The target was the single-stranded DNA-binding protein from Cryobacterium.

Target sequence: MTLHTQQSLSGFIASEAQQSVTENGETRFSVRIGQPHFRREDNGSFTVLEPTFHDLVAYRATADRALTRFAKGDSFIAEGYVRNFEIERDGEIIQREEFIAKKIGHDLARTNYDVDRKTRRSATGPERDASAVQQVISAEATPVRTGSSVLGI

Starting minibinder: DEEAERQLEDLAPDLMRFLYLNGFRVEVTFPGGLSARQLIVEVQRTWRQFEAEAARRRAAAAQ

Predicted complex (target, then binder):
Amino acid sequence: MTLHTQQSLSGFIASEAQQSVTENGETRFSVRIGQPHFRREDNGSFTVLEPTFHDLVAYRATADRALTRFAKGDSFIAEGYVRNFEIERDGEIIQREEFIAKKIGHDLARTNYDVDRKTRRSATGPERDASAVQQVISAEATPVRTGSSVLGI
Amino acid sequence: DEEAERQLEDLAPDLMRFLYLNGFRVEVTFPGGLSARQLIVEVQRTWRQFEAEAARRRAAAAQ
Repeated sequence: MTLHTQQSLSGFIASEAQQSVTENGETRFSVRIGQPHFRREDNGSFTVLEPTFHDLVAYRATADRALTRFAKGDSFIAEGYVRNFEIERDGEIIQREEFIAKKIGHDLARTNYDVDRKTRRSATGPERDASAVQQVISAEATPVRTGSSVLGI
Repeated sequence: DEEAERQLEDLAPDLMRFLYLNGFRVEVTFPGGLSARQLIVEVQRTWRQFEAEAARRRAAAAQ
């Protein structure tokens, strides 16, 4: 049995998202994304370059969720593929490419968020949110810090 | 060392994103001959300098 993999893309959201609808009535999410670039020189120096920008597109359920969950500046990881196509502009044929995101998520290391694992509510009880903050009642708890160095961003 | 190299690989993209989102259109070069750990320190120091500059720009724009 062989691992099944897909191509991935990572970067940051570089524009406001655009919402549209395809000819088949499907939701379309479109956004510019930025990719990092850097260069290591022969003498060992290291240069952080300006980003390059590209189009990322998602459809249907992925688009619906992305429209409300991503904002400019957010870091992301997406799984999908590159699509190449042509457009006509001022009488010229221009080659374009876009990444079609079958899946997209926030880059965990670069995003502070909680995962909501709420189960479906019982129809007979008061609403209870599984993510609700527990009250700490312990009177003797003195925190012990056993920290180690983490990334210094 | 390997851990420091991984940290640098994360830090450099983060600096680039910060620079772009804050309106800086620059390339930033760090000197050669530094270990990965020393480079991390230099990147972080440079980042703080740009943070201060971004804050100055925001303050000036608000006047």

All structures and binding effects described here were predicted by computation, and none was measured.

The first trial changed the binder's alanine 12 to serine and valine 26 to glutamate. Ala12, in the first helix, rested against the target's Phe38 and Phe46, while Val26, in a loop, grazed Val48 and Glu50. The result was a predicted loss, and the starting design remained the parent sequence. The binder shifted, with Ser12 still against both rings and Glu26 making no lasting contact. A hydroxyl may have suited that greasy spot poorly, or the target's Glu50 may have repelled the new acid.

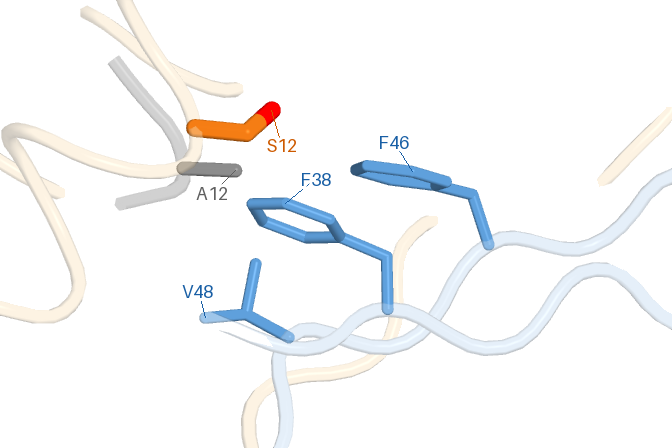
Alanine 12 to serine near the target's Phe38, Phe46 and Val48, with the old side chain gray, the new one orange and target residues blue. In every panel, a dashed line is a polar contact in that particular model; some don't hold up in repeat predictions, and the text doesn't count them.

Trial 2 changed glutamate 5 to tryptophan and arginine 37 to glutamate. Glu5, in the first helix, formed a salt bridge with the target's Arg40; Arg37, in the second, had no stable contact. This gave a predicted gain and became the parent sequence. In a shifted pose, Trp5 lay against Arg40, while Glu37 also stayed clear of the target. Aromatic rings stack well on arginine, a plausible explanation, although neither substitution was tested alone.

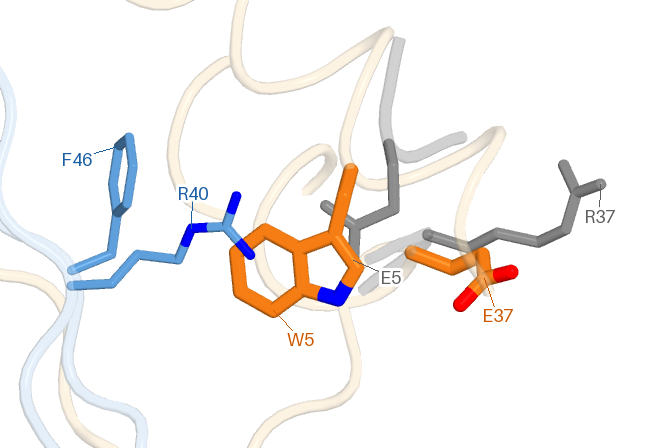
Glutamate 5 to tryptophan and arginine 37 to glutamate, with the target's Arg40 and Phe46.

Trial 3 took aspartate 14 to glutamate and arginine 25 to glutamate. Asp14, in the first helix, packed against the target's Arg110 and made a salt bridge with it, and the loop residue Arg25 brushed Glu50. A predicted loss followed. Both replacements kept those contacts, and the binder's Tyr20 also reached the target's Ala14, so the contacts offered no clear cause.

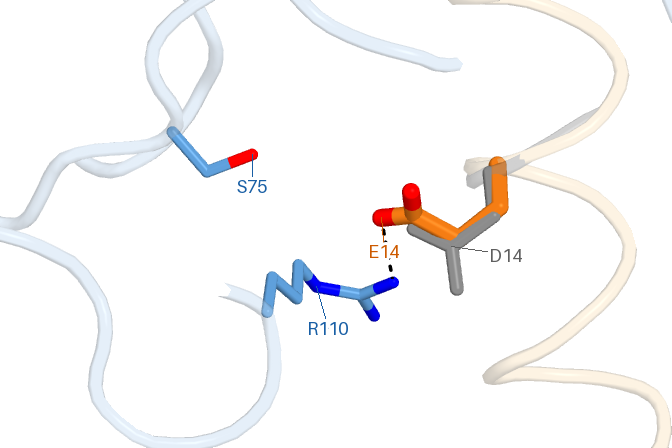
Aspartate 14 to glutamate, with the target's Ser75 and Arg110.

In trial 4 the substitutions were leucine 8 to threonine and phenylalanine 30 to leucine. Leu8, in the first helix, leaned on the target's Phe46, and Phe30, in the binder's strand, hydrogen-bonded to that residue backbone to backbone. The pair brought a predicted loss. Both interactions survived, and new ones appeared with the target's Arg40 and Arg110. The smaller side chains perhaps offered too little nonpolar surface around Phe46.

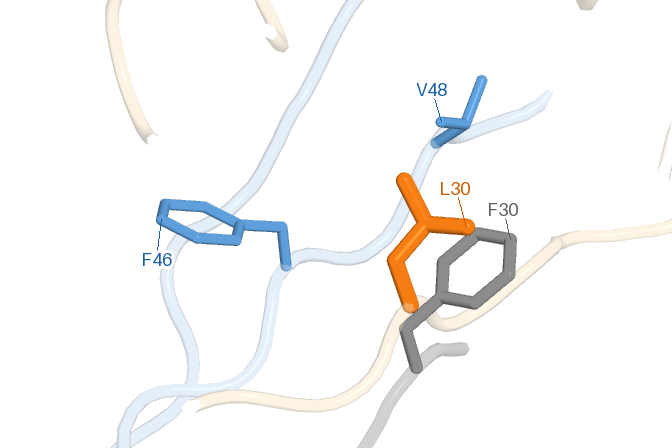
Phenylalanine 30 to leucine, with the target's Phe46 and Val48.

Trial 5 combined aspartate 14 to glutamate with arginine 25 to lysine, revisiting the residues that met the target's Arg110 and Glu50. It was a predicted loss. The contacts held, and the binder's Phe30 now packed against Phe46. Since position 25 stayed positive this time, suspicion fell on the shared Glu14, whose extra length may have fitted Arg110 less well.

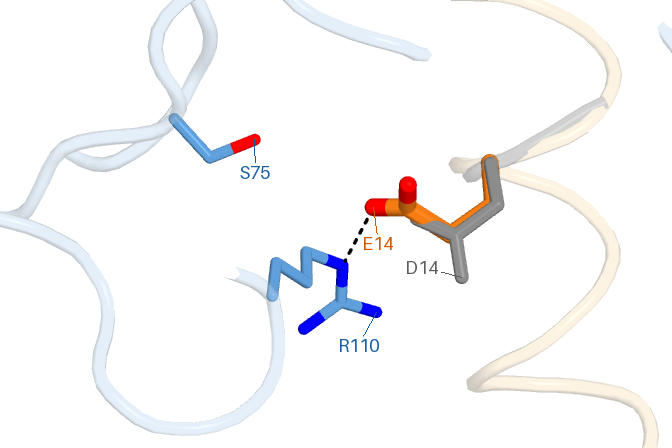
Aspartate 14 to glutamate near the target's Ser75 and Arg110, with the old binder overlaid on the new pose.

Trial 6 changed aspartate 10 to alanine and methionine 16 to tryptophan, both in the first helix. The backbone of Asp10 hydrogen-bonded to the target's Arg110, and Met16 sat among Phe12, Pro36, Val48 and Pro51. The predicted loss was large. Ala10 kept its bond, but Trp16 left Phe12 and Pro36 to lie along Val48 through Pro51, bonding to the backbone of Leu49. The binder moved and its Tyr20 came off Pro51, suggesting that the new ring was too bulky.

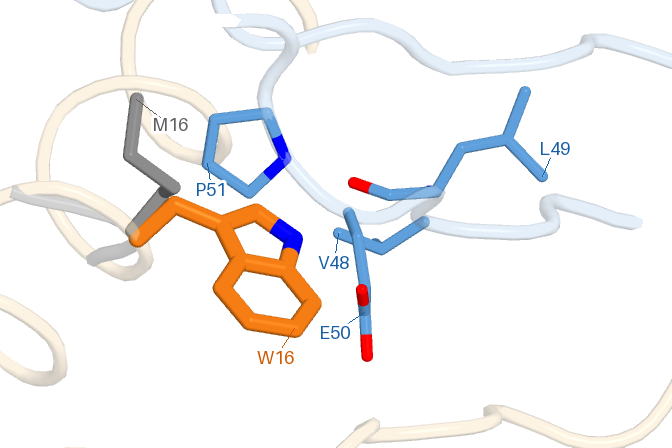
Methionine 16 to tryptophan, with the target's Val48, Leu49, Glu50 and Pro51.

Trial 7 took aspartate 10 to arginine and phenylalanine 30 to alanine, at positions whose backbones bonded to the target's Arg110 and Phe46. A large predicted loss resulted. Both bonds persisted in an altered pose. Arg10 may have been repelled by Arg110, or removing the ring may have left the strand poorly supported.

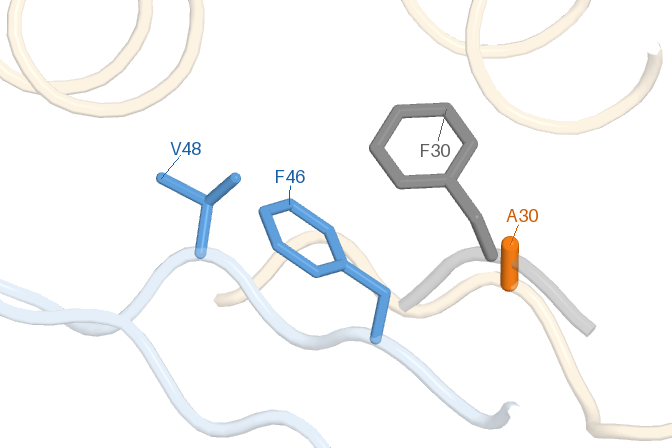
Phenylalanine 30 to alanine, with the target's Phe46 and Val48.

Trial 8 made three substitutions: methionine 16 to phenylalanine, tyrosine 20 to methionine and glutamate 27 to proline. Met16 and Tyr20 shared the target's Phe12 and Pro51, Tyr20 also touched Phe53, and Glu27, just before the strand, lay against Leu49. The outcome was a large predicted loss. The complex could not be modelled reliably, so crowding at 16, the missing ring at 20 and a constrained backbone at 27 were only guesses at the cause.

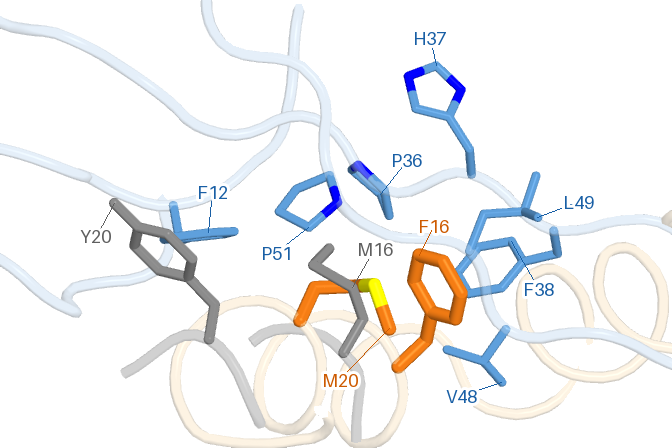
Methionine 16 to phenylalanine and tyrosine 20 to methionine, overlaid on the earlier pose near the target's Phe12, Pro36, Val48 and Pro51.

Trial 9 changed aspartate 14 to valine and arginine 17 to serine. Asp14 paired with the target's Arg110, while Arg17, a helical turn away, packed on Phe12 and hydrogen-bonded to Ser75 and the backbone of Gly73. This produced a predicted loss. The new residues still touched Arg110 and Phe12, but the salt bridge and both hydrogen bonds vanished as the helix resettled. Those polar links had probably helped to position it.

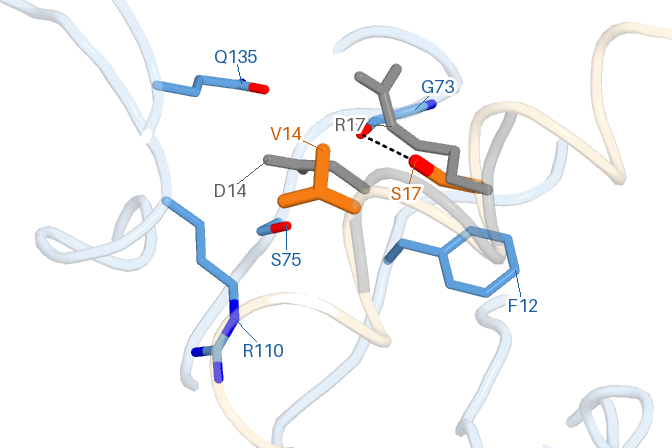
Arginine 17 to serine and aspartate 14 to valine, with the target's Phe12, Gly73, Ser75 and Arg110.

Trial 10 tried arginine 17 to lysine and phenylalanine 30 to tyrosine. The former engaged the target's Phe12, Gly73 and Ser75, and the latter the backbone of Phe46. Predicted binding was essentially unchanged, and the parent sequence stayed. Despite a shift in pose, Lys17 reproduced the arginine's contacts, and Tyr30 added packing against Phe46. A long, positive hydrogen-bond donor apparently sufficed at 17.

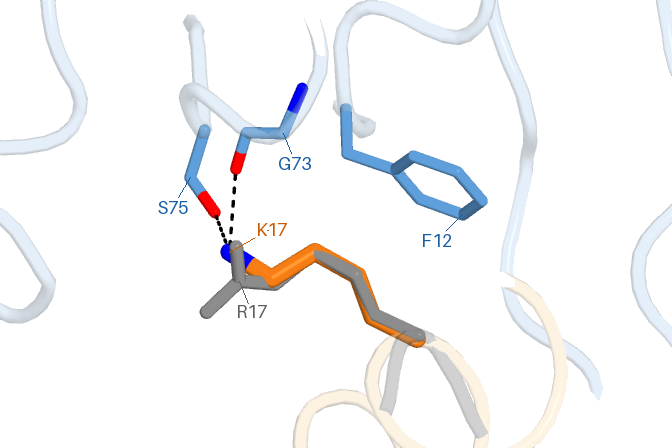
Arginine 17 to lysine, with the target's Phe12, Gly73 and Ser75.

Trial 11 changed methionine 16 to glycine, serine 35 to threonine and alanine 36 to valine. Met16 contacted the target's Phe12, Pro36, Val48 and Pro51; the other two, where a loop entered the second helix, made no consistent contact. Together they yielded a predicted gain and were carried forward. Gly16 only skimmed Val48 and Pro51, but the binder's Leu21 now reached Phe12, and its Phe30 packed on Phe46. Removing bulk may have let the helix seat better, though the other substitutions could have contributed.

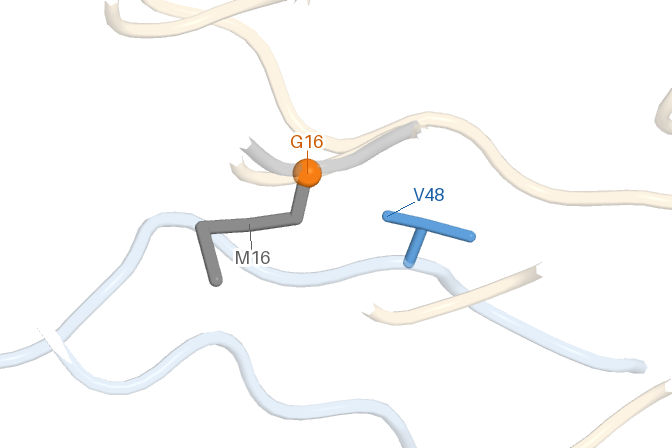
Methionine 16 to glycine, with the target's Val48.

Trial 12 took glutamate 9 to arginine and leucine 21 to isoleucine, both in the first helix. Glu9 lay against the target's Phe38, and Leu21 against Phe12, Lys72 and Gly73. The prediction was neutral, and neither was kept. Both replacements made the same contacts, which suggested some tolerance at these positions.

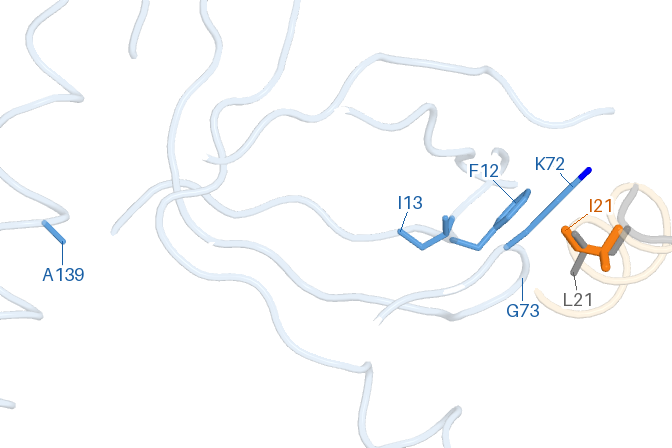
Leucine 21 to isoleucine, with the target's Phe12, Ile13, Lys72 and Gly73.

Trial 13 paired proline 13 to lysine with phenylalanine 30 to tyrosine. Pro13, within the first helix, touched the target's Pro36 and Phe38, while Phe30 both bonded to and packed on Phe46. A predicted gain made this the parent sequence. The replacements kept those contacts. The binder's Glu9 acquired a salt bridge with Arg40 and its Leu15 reached Val48, although Asp10 released Arg110. Removing proline may have regularized the helix, but the tyrosine's share was not isolated.

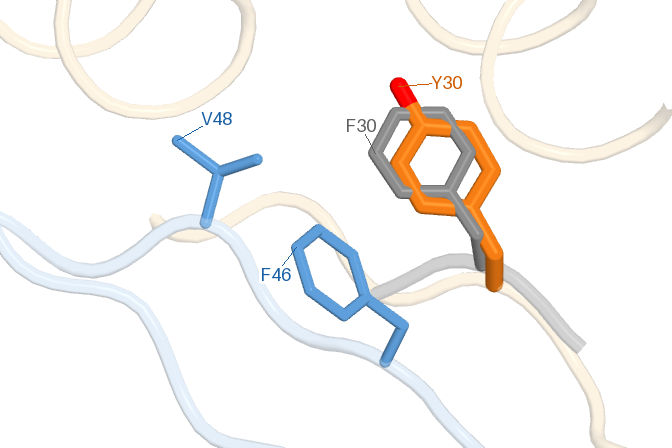
Phenylalanine 30 to tyrosine, with the target's Phe46 and Val48.

Trial 14 changed tyrosine 30 to arginine and leucine 39 to isoleucine. Both residues packed on the target's Phe46, Leu39 doing so from the second helix. The variant showed a large predicted loss. Both still touched Phe46, and Arg30 added a backbone hydrogen bond to Ser45, but the binder repositioned, trading contacts at its Glu9, Leu15 and Glu27 for others nearer its N-terminus. A flexible, charged chain was probably a poor stand-in for the ring.

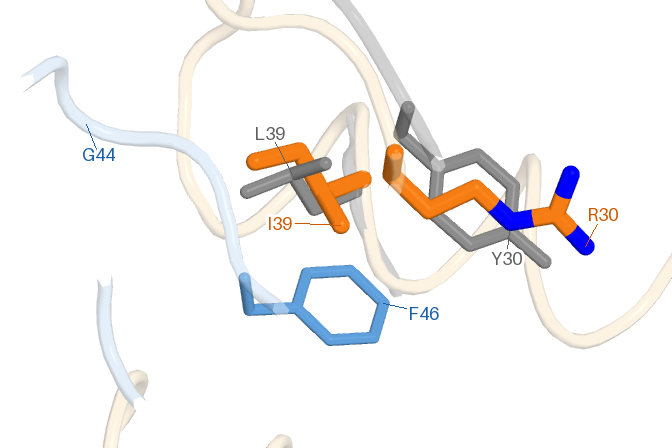
Tyrosine 30 to arginine and leucine 39 to isoleucine, with the target's Gly44 and Phe46.

Trial 15 took valine 26 to lysine and tyrosine 30 to asparagine. Val26 lightly touched the target's Val48 and Glu50, and Tyr30 lay against Phe46. Here the prediction was a large loss. Lys26 grazed only Glu50, while Asn30 retained the backbone bond without the packing, again hinting that strand pairing needed an aromatic side chain beside it.

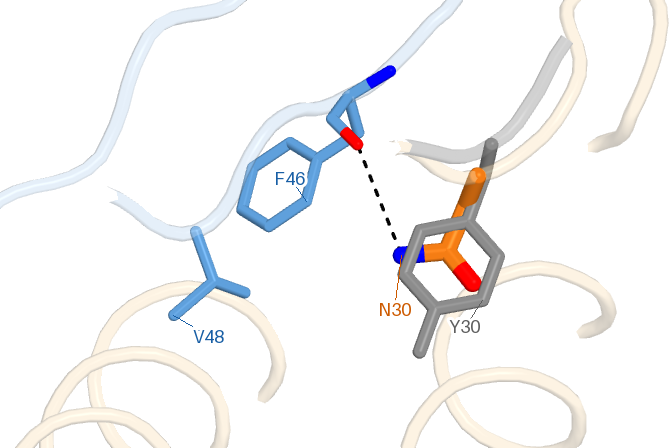
Tyrosine 30 to asparagine, with the target's Phe46 and Val48.

Trial 16 changed arginine 17 to methionine, arginine 25 to leucine and tyrosine 30 to phenylalanine. Arg17 engaged the target's Phe12, Gly73 and Ser75, Arg25 skimmed Glu50, and Tyr30 held Phe46. The combination gave a predicted loss. Positions 25 and 30 kept their contacts, but the pose moved and the binder's Leu15 left Val48. Met17 preserved only the packing on Phe12, making the missing hydrogen bonds a likely contributor.

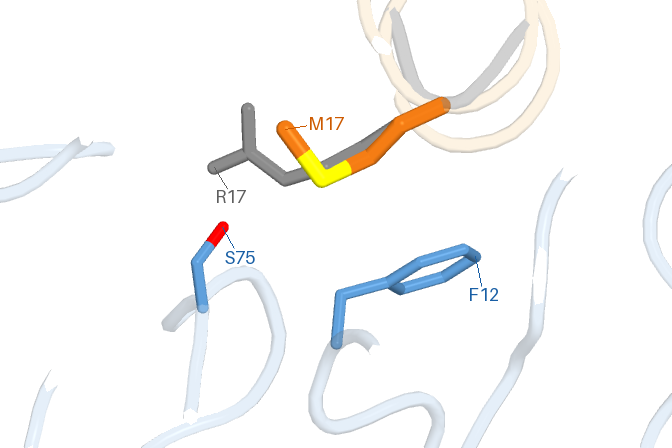
Arginine 17 to methionine, with the target's Phe12 and Ser75.

Trial 17 introduced arginine 17 to tyrosine, threonine 29 to glutamate and glycine 32 to leucine. Arg17 met the same three target residues, the strand's Thr29 hydrogen-bonded to Thr47, and Gly32, in a loop, hovered near Asn43, Gly44 and Ser45. A large loss was predicted. Leu32 packed against that turn, but Tyr17 lost the bond to Ser75, Glu29 lost the bond to Thr47, and the binder's Glu9 gave up its salt bridge. The added packing seemingly could not replace those polar interactions.

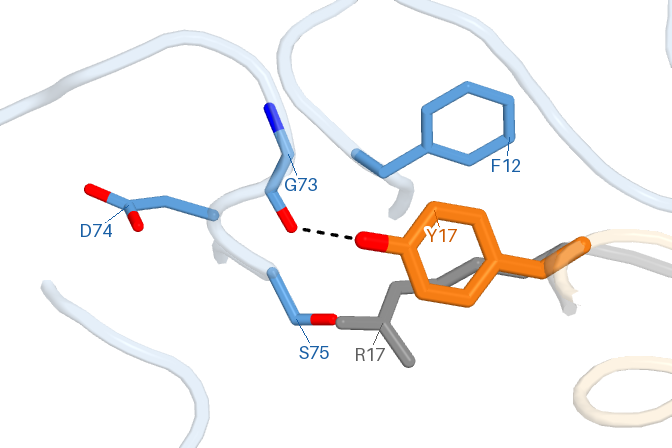
Arginine 17 to tyrosine, with the target's Phe12, Gly73, Asp74 and Ser75.

Trial 18 changed glycine 16 to methionine and glutamate 27 to isoleucine. Gly16 just reached the target's Val48, Leu49 and Pro51, and Glu27 packed on Leu49. This was a large predicted loss. Met16 touched Pro36, His37, Val48 and Pro51, yet Ile27 made only glancing contacts, and the binder's Glu9, Leu15 and Tyr20 lost their hold on Arg40, Val48 and Pro51, respectively. Bulk at 16 may have displaced the helix, though the isoleucine could also have been responsible.

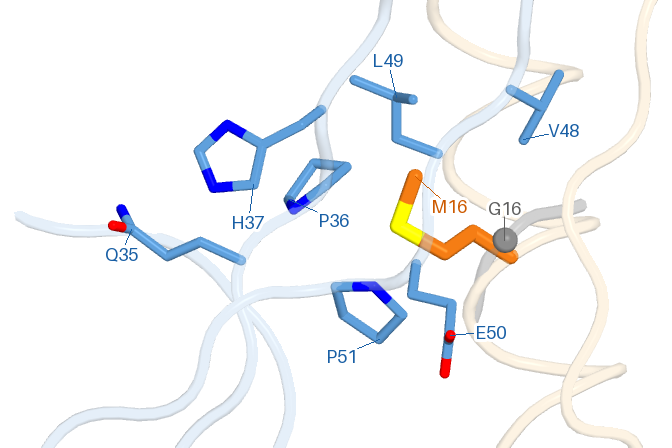
Glycine 16 to methionine, with the target's Pro36, His37, Val48 and Pro51.

Trial 19 took lysine 13 to glutamine, threonine 29 to isoleucine and tyrosine 30 to arginine. Lys13 touched the target's Pro36 and Phe38, Thr29 bonded to Thr47, and Tyr30 packed on Phe46. The three brought a large predicted loss. In a shifted pose, Gln13 kept its contacts, Ile29 touched Thr47 without a hydrogen bond, and Arg30 retained only its backbone bond. The strand had probably lost too much side-chain support.

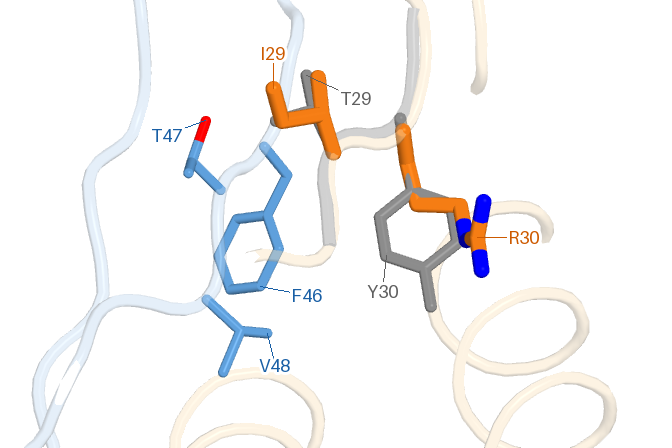
Tyrosine 30 to arginine and threonine 29 to isoleucine, with the target's Phe46, Thr47 and Val48.

The best design was the one from trial 13, which also carried the substitutions of trials 2 and 11. It showed a large predicted gain over the start, with a confidently modelled interface.

Final sequence: DEEAWRQLEDLAKDLGRFLYLNGFRVEVTYPGGLTVEQLIVEVQRTWRQFEAEAARRRAAAAQ

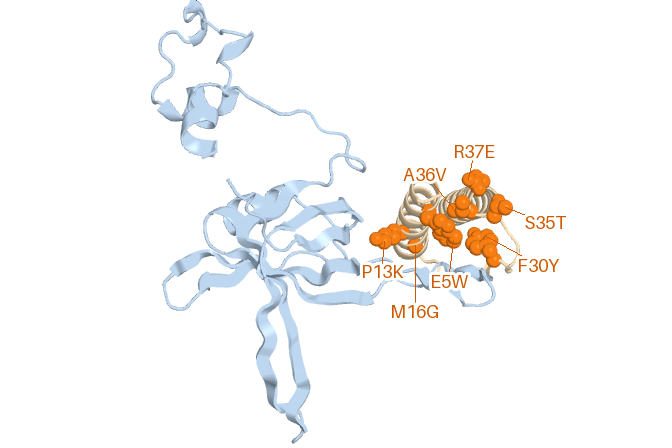
The final complex, with the target pale blue, the binder pale orange and side chains that differ from the start as orange spheres.

The predictions favored a binder that laid a helix across the target's exposed nonpolar residues and paired a short strand with its Phe46 to Val48. On that strand, positions 28 and 30 supplied backbone bonds, threonine at 29 bonded to Thr47, and position 30 did best with an aromatic ring. The binder's Trp5, Leu8, Ala12 and Leu39 also gathered around Phe46, while its Trp5 and Glu9 engaged Arg40.

Further along the helix, the favored design had lysine at 13 against the target's Pro36 and Phe38, aspartate at 14 for Arg110, and glycine at 16. It used arginine at 17, with lysine tolerated, to reach Gly73 and Ser75, and Tyr20 and Leu21 to cover the target's Phe12. Because substitutions always came in groups, each preference remained an inference. The predictions argued against bulk at 16, side chains at 17 that could not make both hydrogen bonds, a nonaromatic residue at 30, and replacing the binder's Asp14, Glu27 or Thr29.